Scientist: The target is a TniQ family protein from Paenibacillus: MVMYGGMPLPYPDELLYSVITRYHLRMNNSSPKWTFRELFGTDYVIPTLDLPSHFDNLSPRSQIMCITSDQWIDEHTLYSYYAPFLPQSRSRQLKQMMRSNDGSGIHTLVGITASSMERNSELHFCPSCYEEDIQRFGEPYWHRVHQAVGVMVCPEHRIVLHRITHPVSDRHGLTVLPIARHLFQSHPLVLPIRERTHLLLH

The starting nanobody, numbered sequentially along its chain, is: QVQLQESGGGLVQAGGSLRLSCAASAAISSKYAVGWYRQAPGKERAAAAAAILDAGTFAADSVKGRFTISRDNAKNTVYLQMNSLKPEDTAVYYCAAIRLLRVSESYWGQGTQVTVSS

Here is the predicted structure of the unmutated complex.
Amino acid sequence: MVMYGGMPLPYPDELLYSVITRYHLRMNNSSPKWTFRELFGTDYVIPTLDLPSHFDNLSPRSQIMCITSDQWIDEHTLYSYYAPFLPQSRSRQLKQMMRSNDGSGIHTLVGITASSMERNSELHFCPSCYEEDIQRFGEPYWHRVHQAVGVMVCPEHRIVLHRITHPVSDRHGLTVLPIARHLFQSHPLVLPIRERTHLLLH
Amino acid sequence: QVQLQESGGGLVQAGGSLRLSCAASAAISSKYAVGWYRQAPGKERAAAAAAILDAGTFAADSVKGRFTISRDNAKNTVYLQMNSLKPEDTAVYYCAAIRLLRVSESYWGQGTQVTVSS
């Protein structure tokens, strides 16, 4: 909205990437590069989906006075997914790196704990959350919990998450979850089945 | 509020095995990862293994292949099977239900001591 000149308020559990995508579309910028320059003060910052950095630049530039860098990190990134699996000193270091202008070591710092889990390379959503979001907020968005490594079932609706087929995604492009369902196709994730891991107690 | 109670700790010789149990007072919702943390003397508490409901399990590199997490939903109980124990595994082991993406809403057991003698 032109009156505010800043980022839209994040929705519950909304990933920062999703907030930036919604902002980018509303500003009608010709390139994500201009949006990143507005939000980060430089155009060679490309925020990652999971653990972006530069939050001390982003927070004041967002013009959302009630959301601090720490709150952005805690509530709108996957920091709170990885932090419980890290030693406390390492989780503090991770947050400081995410606030800072140098995020180059972030994934190395996290990879020791999460090395046995594959990182998601695609965006996921819950079809029931999709419909609910439209009813509550007028548009769908990307939820953090749906992007968490190892989460394949929506914790709220207990249905298998979906991926969008043929997504347009690149390092400089932004992937939106379209409000019109006919503009995209999706498929449920294929769950791994533990074929011989009969629970010992069954 | 769900409560967690650990049992099964004790003294064991190196190379031995031990099974820890974590009994929950009620079923733990899918919004939580249930797991085992450990704190060795002079070290920070760190995750050893965790189970995410319907998604799979995680094990720290230091215990991978030796520790296995499993669950019995009928008894609301999570287990940690520890094999090929080493003196370095000596620690207080805690059961925890970690609220996915909202760590402050997590809850913990009181801990059980595991001591591995050489």

Colleague: Every structure here, and every gain, loss or tie, is a computed estimate rather than a measurement.

Scientist: Predict the consequence of Ile52 to Gln for target engagement. This binder residue in CDR2 only grazes the target's Tyr81.

Colleague: Probably weaker engagement. Gln52 finds no steady partner, the pose shifts, and binder Leu101 loses target Leu78. A polar amide may be poorly compensated here. The starting design remains the parent.

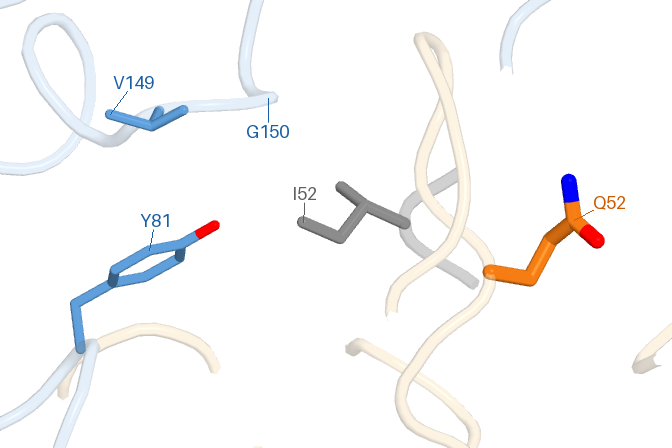
Ile52 to Gln near target Tyr81, Val149 and Gly150, with the old side chain gray, the new one orange and target residues blue. Each close-up shows one of several predicted models, with close polar atoms joined by dashes; the text follows the consensus of the predictions, so the two can differ.

Scientist: Real talk, are Phe58 to Asn and Leu100 to Met bad news for binding? In CDR2, Phe58 rests on target Phe85; in CDR3, Leu100 rests on target Tyr81.

Colleague: Yes, predicted binding suffers badly, and no reliable pose emerges. Losing the contact between two aromatic rings is a plausible cause, but the replacements aren't tested separately.

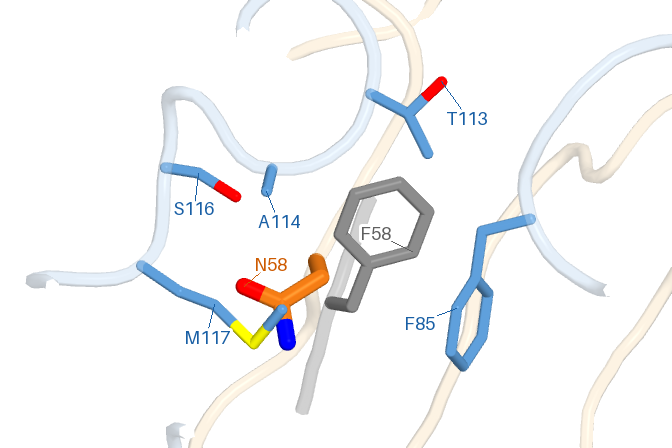
Phe58 to Asn, overlaid on the parent's pose, near target Phe85 and Met117.

Scientist: Does combining Ile52 to Ser, Leu100 to His and Leu101 to Met weaken or strengthen the association? The first two touch target Tyr81. Leu101 packs against target Leu78, Tyr81, Arg144 and Val145, and its backbone hydrogen-bonds to Arg144.

Colleague: It's predicted to weaken it greatly, leaving the binder's placement uncertain. Two nonpolar side chains turn polar and another changes shape, which together may disrupt the packing around Tyr81.

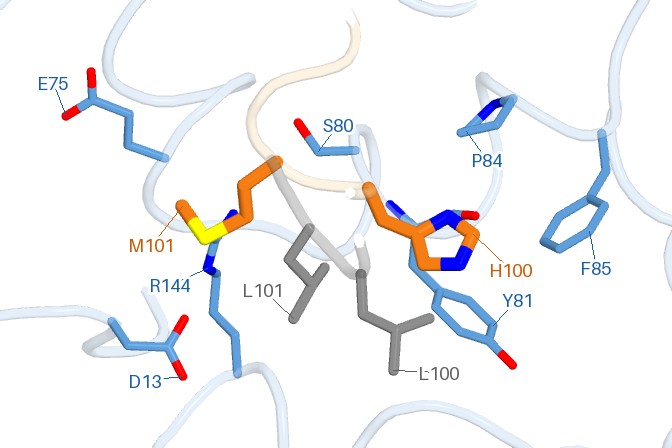
Leu101 to Met and Leu100 to His, overlaid on the parent's pose, near target Tyr81, Pro84 and Arg144.

Scientist: What's the likely effect of Ala55 to Phe? This CDR2 alanine sits against target Gly150.

Colleague: Likely a large gain in binding. Phe55 reaches target Met152, Leu191 and Pro192, while binder Leu53 picks up target Val151. The ring presumably covers nonpolar surface that a methyl group cannot reach. This design becomes the parent.

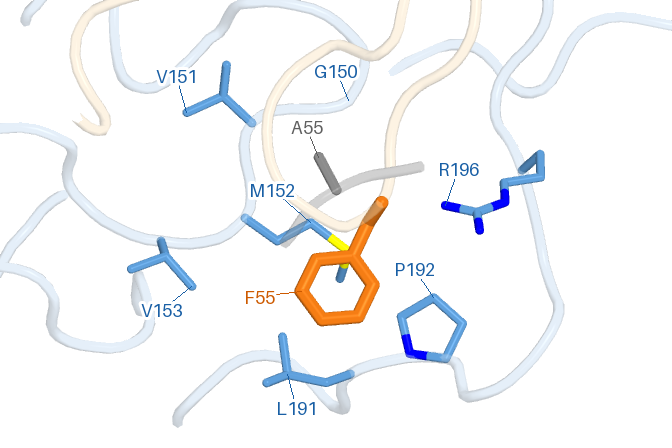
Ala55 to Phe near target Met152, Leu191 and Pro192.

Scientist: Would I regret ordering Ser30 to Gly, Phe55 to Leu and Leu101 to Lys together? Ser30, in CDR1, hydrogen-bonds to the target's Pro155 backbone. Phe55 has the contacts you just described, and Leu101 lies against target Ser80, Tyr81, Arg144 and Val145.

Colleague: Probably; modelled binding gets much worse, with no dependable pose. A hydroxyl and a ring disappear, and a positive charge arrives near Arg144. Any of these could contribute.

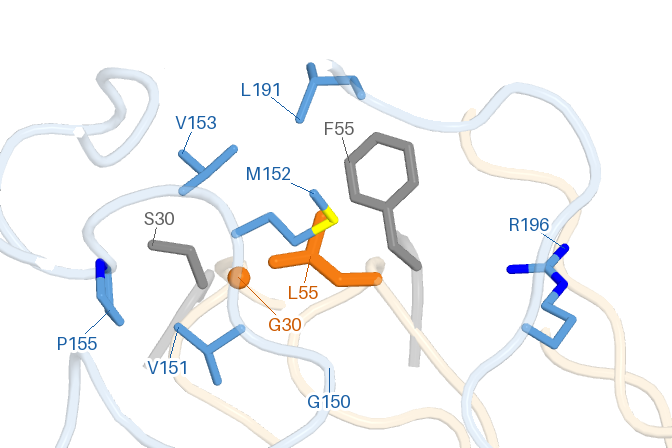
Phe55 to Leu and Ser30 to Gly, overlaid on the parent's pose, near target Met152, Pro155 and Leu191.

Scientist: Can you tell me whether Leu101 to Ile alone damages the interface? The leucine has those same four target neighbors.

Colleague: Yes, binding likely suffers severely, and the complex can't be modelled with confidence. Isoleucine is just as hydrophobic but branches closer to the backbone, so this site appears sensitive to shape.

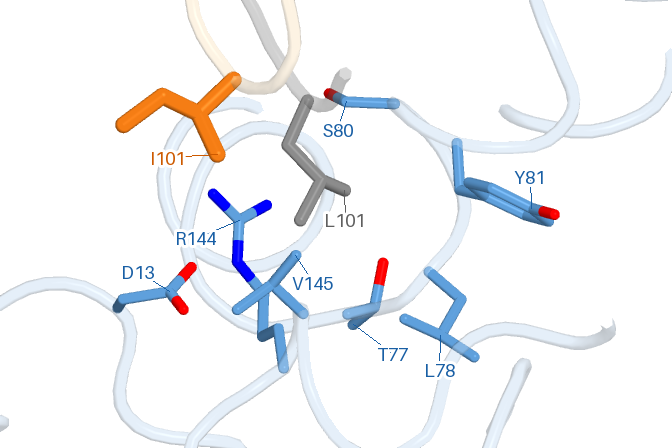
Leu101 to Ile, overlaid on the parent's pose, near target Tyr81, Arg144 and Val145.

Scientist: Predict the consequence of Leu53 to Phe, Ala59 to Phe and Leu100 to Pro. Leu53 contacts target Val151, Ala59 in CDR2 brushes target Leu199, and Leu100 contacts target Tyr81.

Colleague: Probably weaker engagement. Phe53 keeps Val151 and adds target Pro155, Pro100 keeps Tyr81 and adds target Phe85, and Phe59 has no steady partner. Elsewhere, contacts are traded, with binder Phe55 swapping target Pro192 for Val153. Proline might strain CDR3, but the contacts don't explain the decline.

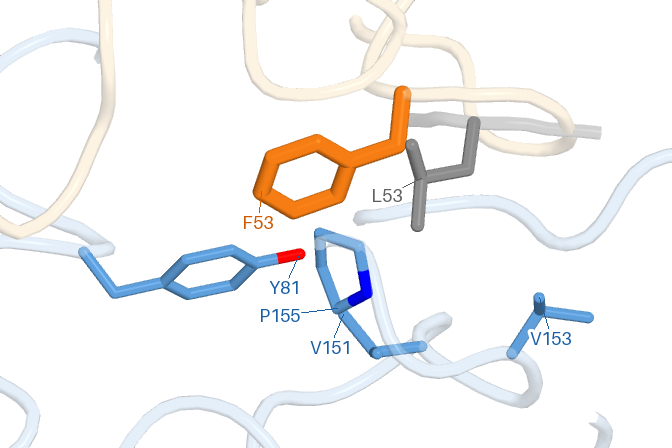
Leu53 to Phe near target Val151 and Pro155.

Scientist: Is Ala59 to Tyr bad news for binding? Again, the alanine only just reaches target Leu199.

Colleague: No, the prediction is neutral. Tyr59 makes no lasting contact, though binder Ile52 gains target Phe85. Position 59 seems too peripheral for a ring to help, and the parent stays.

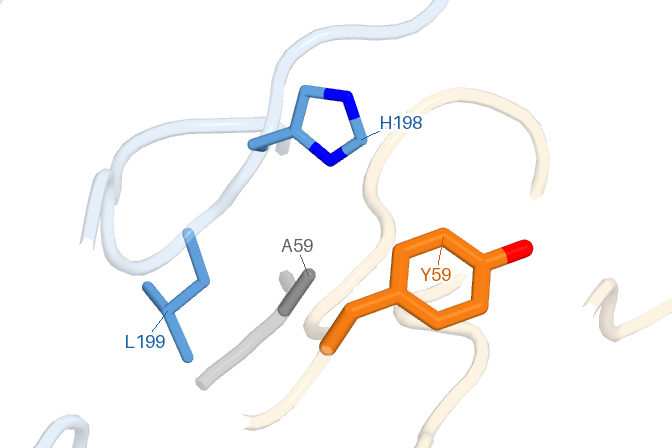
Ala59 to Tyr near target His198 and Leu199.

Scientist: Do Lys31 to Arg, Phe55 to Arg and Thr57 to Ile together weaken or strengthen the association? Lys31, in CDR1, forms a salt bridge with target Glu156. Phe55 covers target Met152, Leu191 and Pro192, and Thr57, in CDR2, shares a backbone hydrogen bond with target Thr197.

Colleague: They're expected to strengthen it, in a shifted pose. Arg31 keeps the salt bridge and adds target Pro155, while Ile57 settles on target Phe85. Arg55 packs against Met152, hydrogen-bonds to the target's Gly150 backbone and forms a salt bridge with target Glu195. Arginine's long stem and charged tip seem suited to that mixed surface, though the credit is shared. All three carry forward.

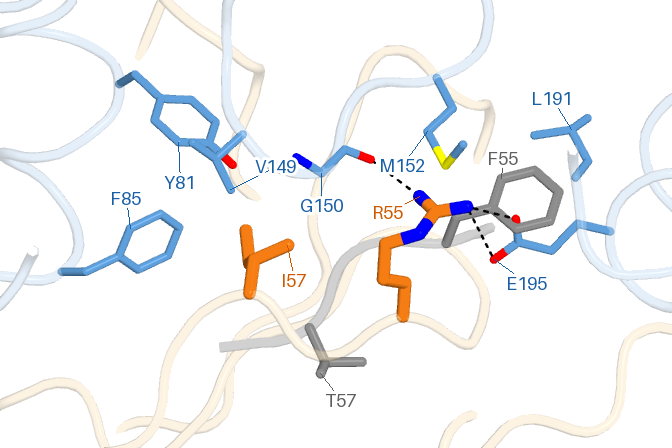
Phe55 to Arg and Thr57 to Ile near target Phe85, Gly150, Met152 and Glu195.

Scientist: What's the likely effect of Leu53 to Phe with Gly56 to Pro? Leu53 now leans on target His198, and Gly56, also in CDR2, has no steady target contact.

Colleague: Likely a gain in binding. Phe53 spans target Arg194, Glu195 and His198, and the backbone of binder Arg71 hydrogen-bonds to Arg194. Pro56 has no steady partner but may stiffen the loop. Phe53 faces a different surface than in its earlier design, which might matter, but either replacement could be responsible. This is the new parent.

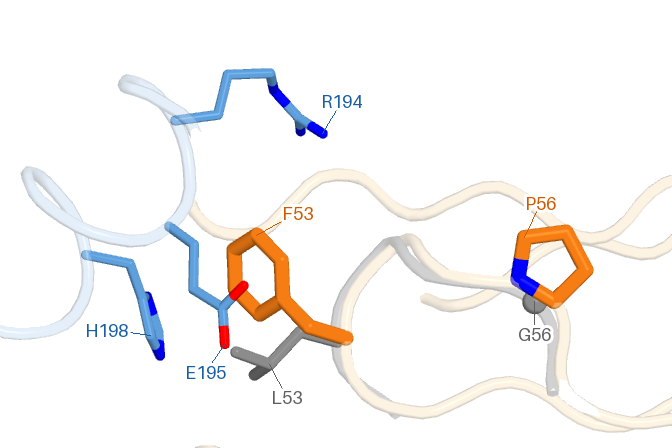
Leu53 to Phe and Gly56 to Pro near target Arg194, Glu195 and His198.

Scientist: Are Ile98 to Val and Leu101 to Ser something I'd regret ordering? In CDR3, Ile98 covers target Pro84 and Phe85, and Leu101 still meets target Ser80, Tyr81, Arg144 and Val145.

Colleague: Probably; predicted binding falls sharply, and no convincing pose remains. Both side chains shrink, which may leave gaps in the hydrophobic packing.

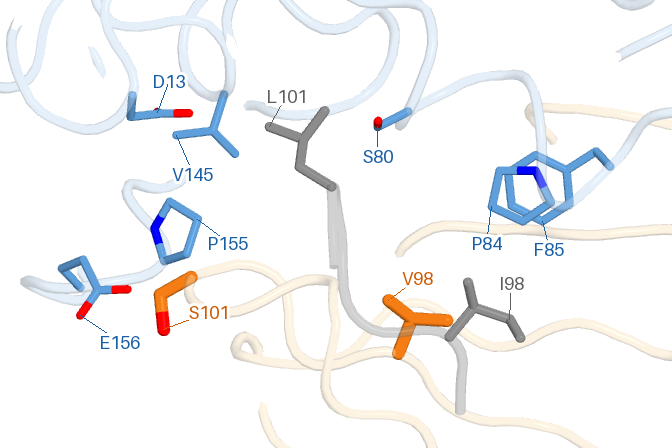
Leu101 to Ser and Ile98 to Val, overlaid on the parent's pose, near target Pro84, Phe85 and Val145.

Scientist: Would Val103 to Leu damage the interface? That CDR3 valine touches target Pro84.

Colleague: No, binding likely holds. Leu103 moves to target Asp74, Tyr79 and Ser80. Binder Leu101 gains target Leu78 and a hydrogen bond to Arg144 but loses Ser80, and binder Arg102 approaches the like-charged Arg144. These changes may cancel out, and the parent is retained.

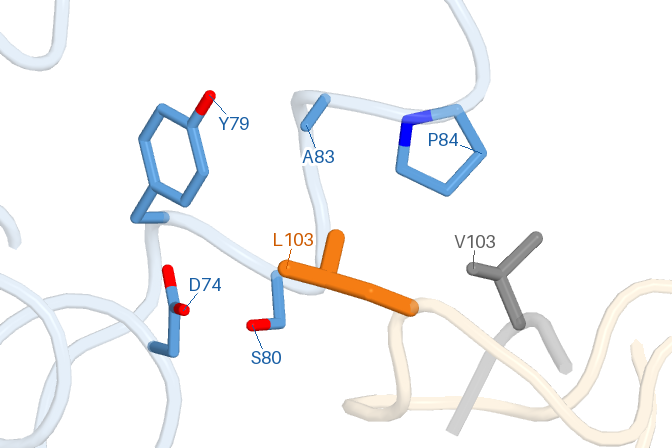
Val103 to Leu near target Asp74, Tyr79 and Ser80.

Scientist: Predict the consequence of Val103 to Trp, starting from that same contact with target Pro84.

Colleague: Probably no change in engagement. Trp103 still packs only against Pro84, suggesting that its extra bulk goes mostly unused. Valine stays.

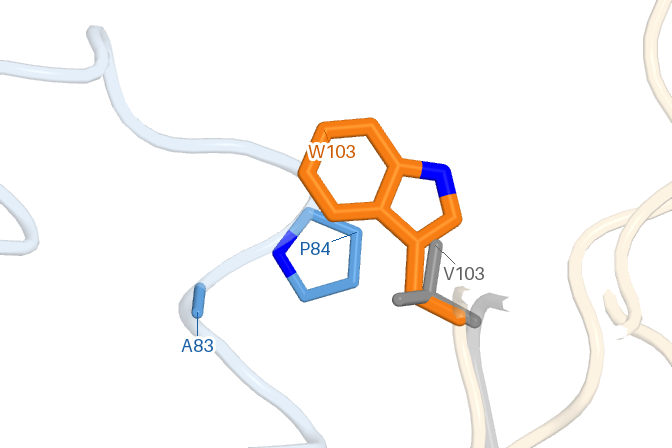
Val103 to Trp near target Ala83 and Pro84.

Scientist: Real talk, is Arg55 to Thr bad news? The arginine engages the target through the Gly150 backbone, Met152 and the Glu195 salt bridge.

Colleague: Yes, computed binding suffers. Thr55 manages only a hydrogen bond to Glu195, and binder Phe53 loses target Arg194. A short, neutral side chain apparently cannot replace arginine's reach and charge.

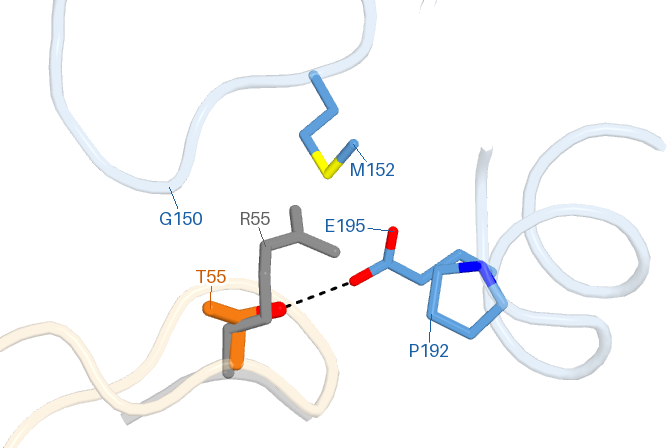
Arg55 to Thr near target Gly150, Met152 and Glu195.

Scientist: Does the design with Asp54 to Ala, Ile57 to Leu and Leu101 to Ile weaken or strengthen the association? Asp54, in CDR2, forms a salt bridge with target Arg194, Ile57 sits on target Phe85, and Leu101 keeps its four neighbors.

Colleague: It's predicted to weaken it greatly. Ala54 touches Arg194 without pairing charges, Leu57 spreads over target Tyr81, Phe85 and Met117, and Ile101 loses target Ser80. Binder Arg55 also loses its hydrogen bond to target Gly150. The missing salt bridge may matter, but Ile101 is suspect too, given its earlier result alone.

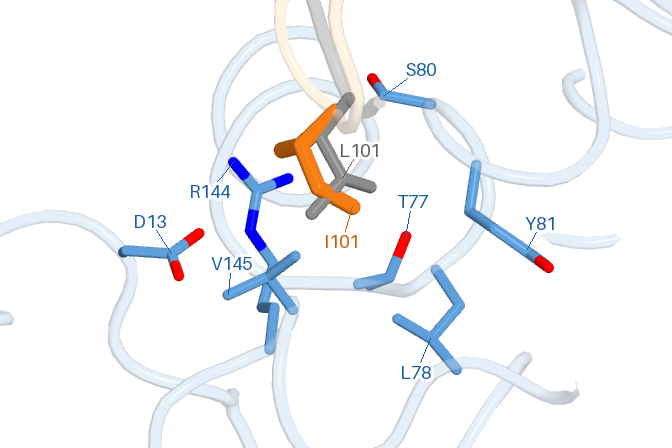
Leu101 to Ile near target Ser80, Tyr81, Arg144 and Val145.

Scientist: What's the likely effect of Arg55 to Ser with Arg99 to Lys? Arg55 holds target Gly150, Met152 and Glu195, while Arg99, in CDR3, skims target Glu156.

Colleague: Likely a loss in binding. Ser55 contacts only Glu195, with a hydrogen bond, and Lys99 has no steady partner. Binder Phe53 loses target Arg194 and Glu195. The resemblance to the threonine design points toward position 55, although Lys99 may contribute.

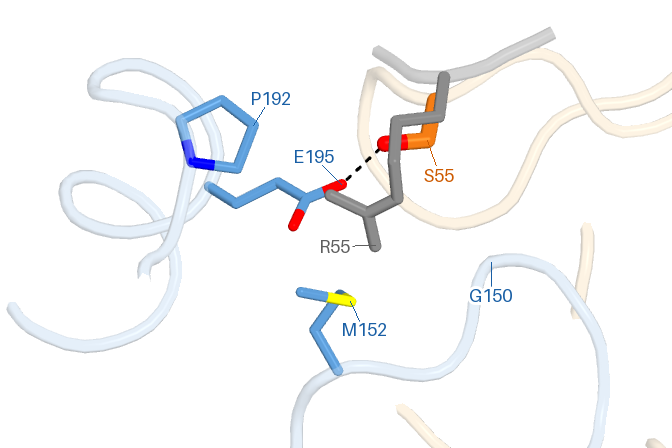
Arg55 to Ser near target Gly150, Met152 and Glu195.

Scientist: Would I regret ordering Ile52 to Val, Phe53 to Gly and Val103 to Pro? Ile52 now contacts target Gly150 and Val151, Phe53 covers target Arg194, Glu195 and His198, and Val103 touches target Pro84.

Colleague: Not really; predicted binding is about unchanged, so the parent stands. Val52 keeps Val151, Gly53 has no steady contact, and Pro103 touches target Ser80 and Pro84. Binder Ser30 gains a hydrogen bond to target Pro155, and Leu101 gains target Leu78. Either these compensate, or the ring at 53 matters less than its contacts suggest.

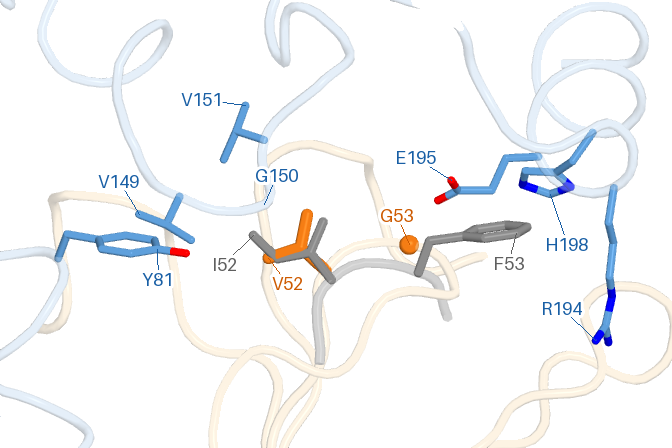
Ile52 to Val and Phe53 to Gly near target Val151, Arg194, Glu195 and His198.

Scientist: Which design comes out best overall?

Colleague: The one carrying Lys31 to Arg, Leu53 to Phe, Ala55 to Arg, Gly56 to Pro and Thr57 to Ile. It has a confidently modelled interface and far better predicted binding than the start: QVQLQESGGGLVQAGGSLRLSCAASAAISSRYAVGWYRQAPGKERAAAAAAIFDRPIFAADSVKGRFTISRDNAKNTVYLQMNSLKPEDTAVYYCAAIRLLRVSESYWGQGTQVTVSS

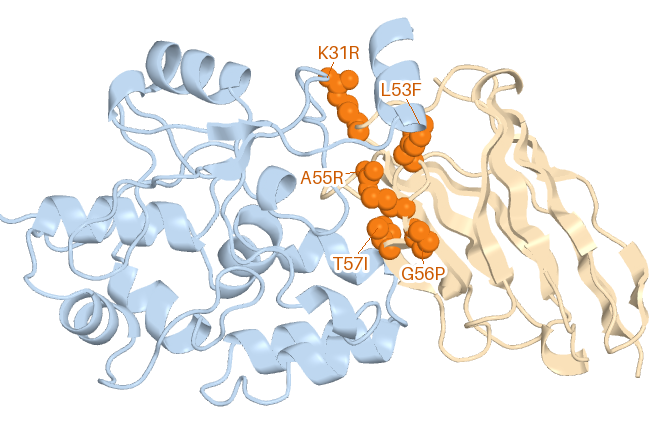
The whole final complex, with the target pale blue, the binder pale orange and side chains that differ from the start as orange spheres.

Scientist: So what does this target want from a binder?

Colleague: The predictions favor hydrophobic cover over the target's Tyr81, Pro84 and Phe85, supplied by binder Ile57, Phe58, Ile98, Leu100 and Leu101. Leu101 has the clearest support: every design replacing it fares far worse, even with isoleucine alone.

At binder position 55, they favor a side chain large enough to reach target Met152, either phenylalanine or, in the later pose, arginine paired with target Glu195. Binder Arg31 and Asp54 complement target Glu156 and Arg194, though neither is tested alone. Phe53 and Pro56 help as a pair, but the ring may be dispensable.

Extra bulk at binder positions 59 and 103 brings no predicted benefit. The things to avoid are short side chains at 55, polar replacements at 52 or in the hydrophobic cluster, and reshaping Leu101.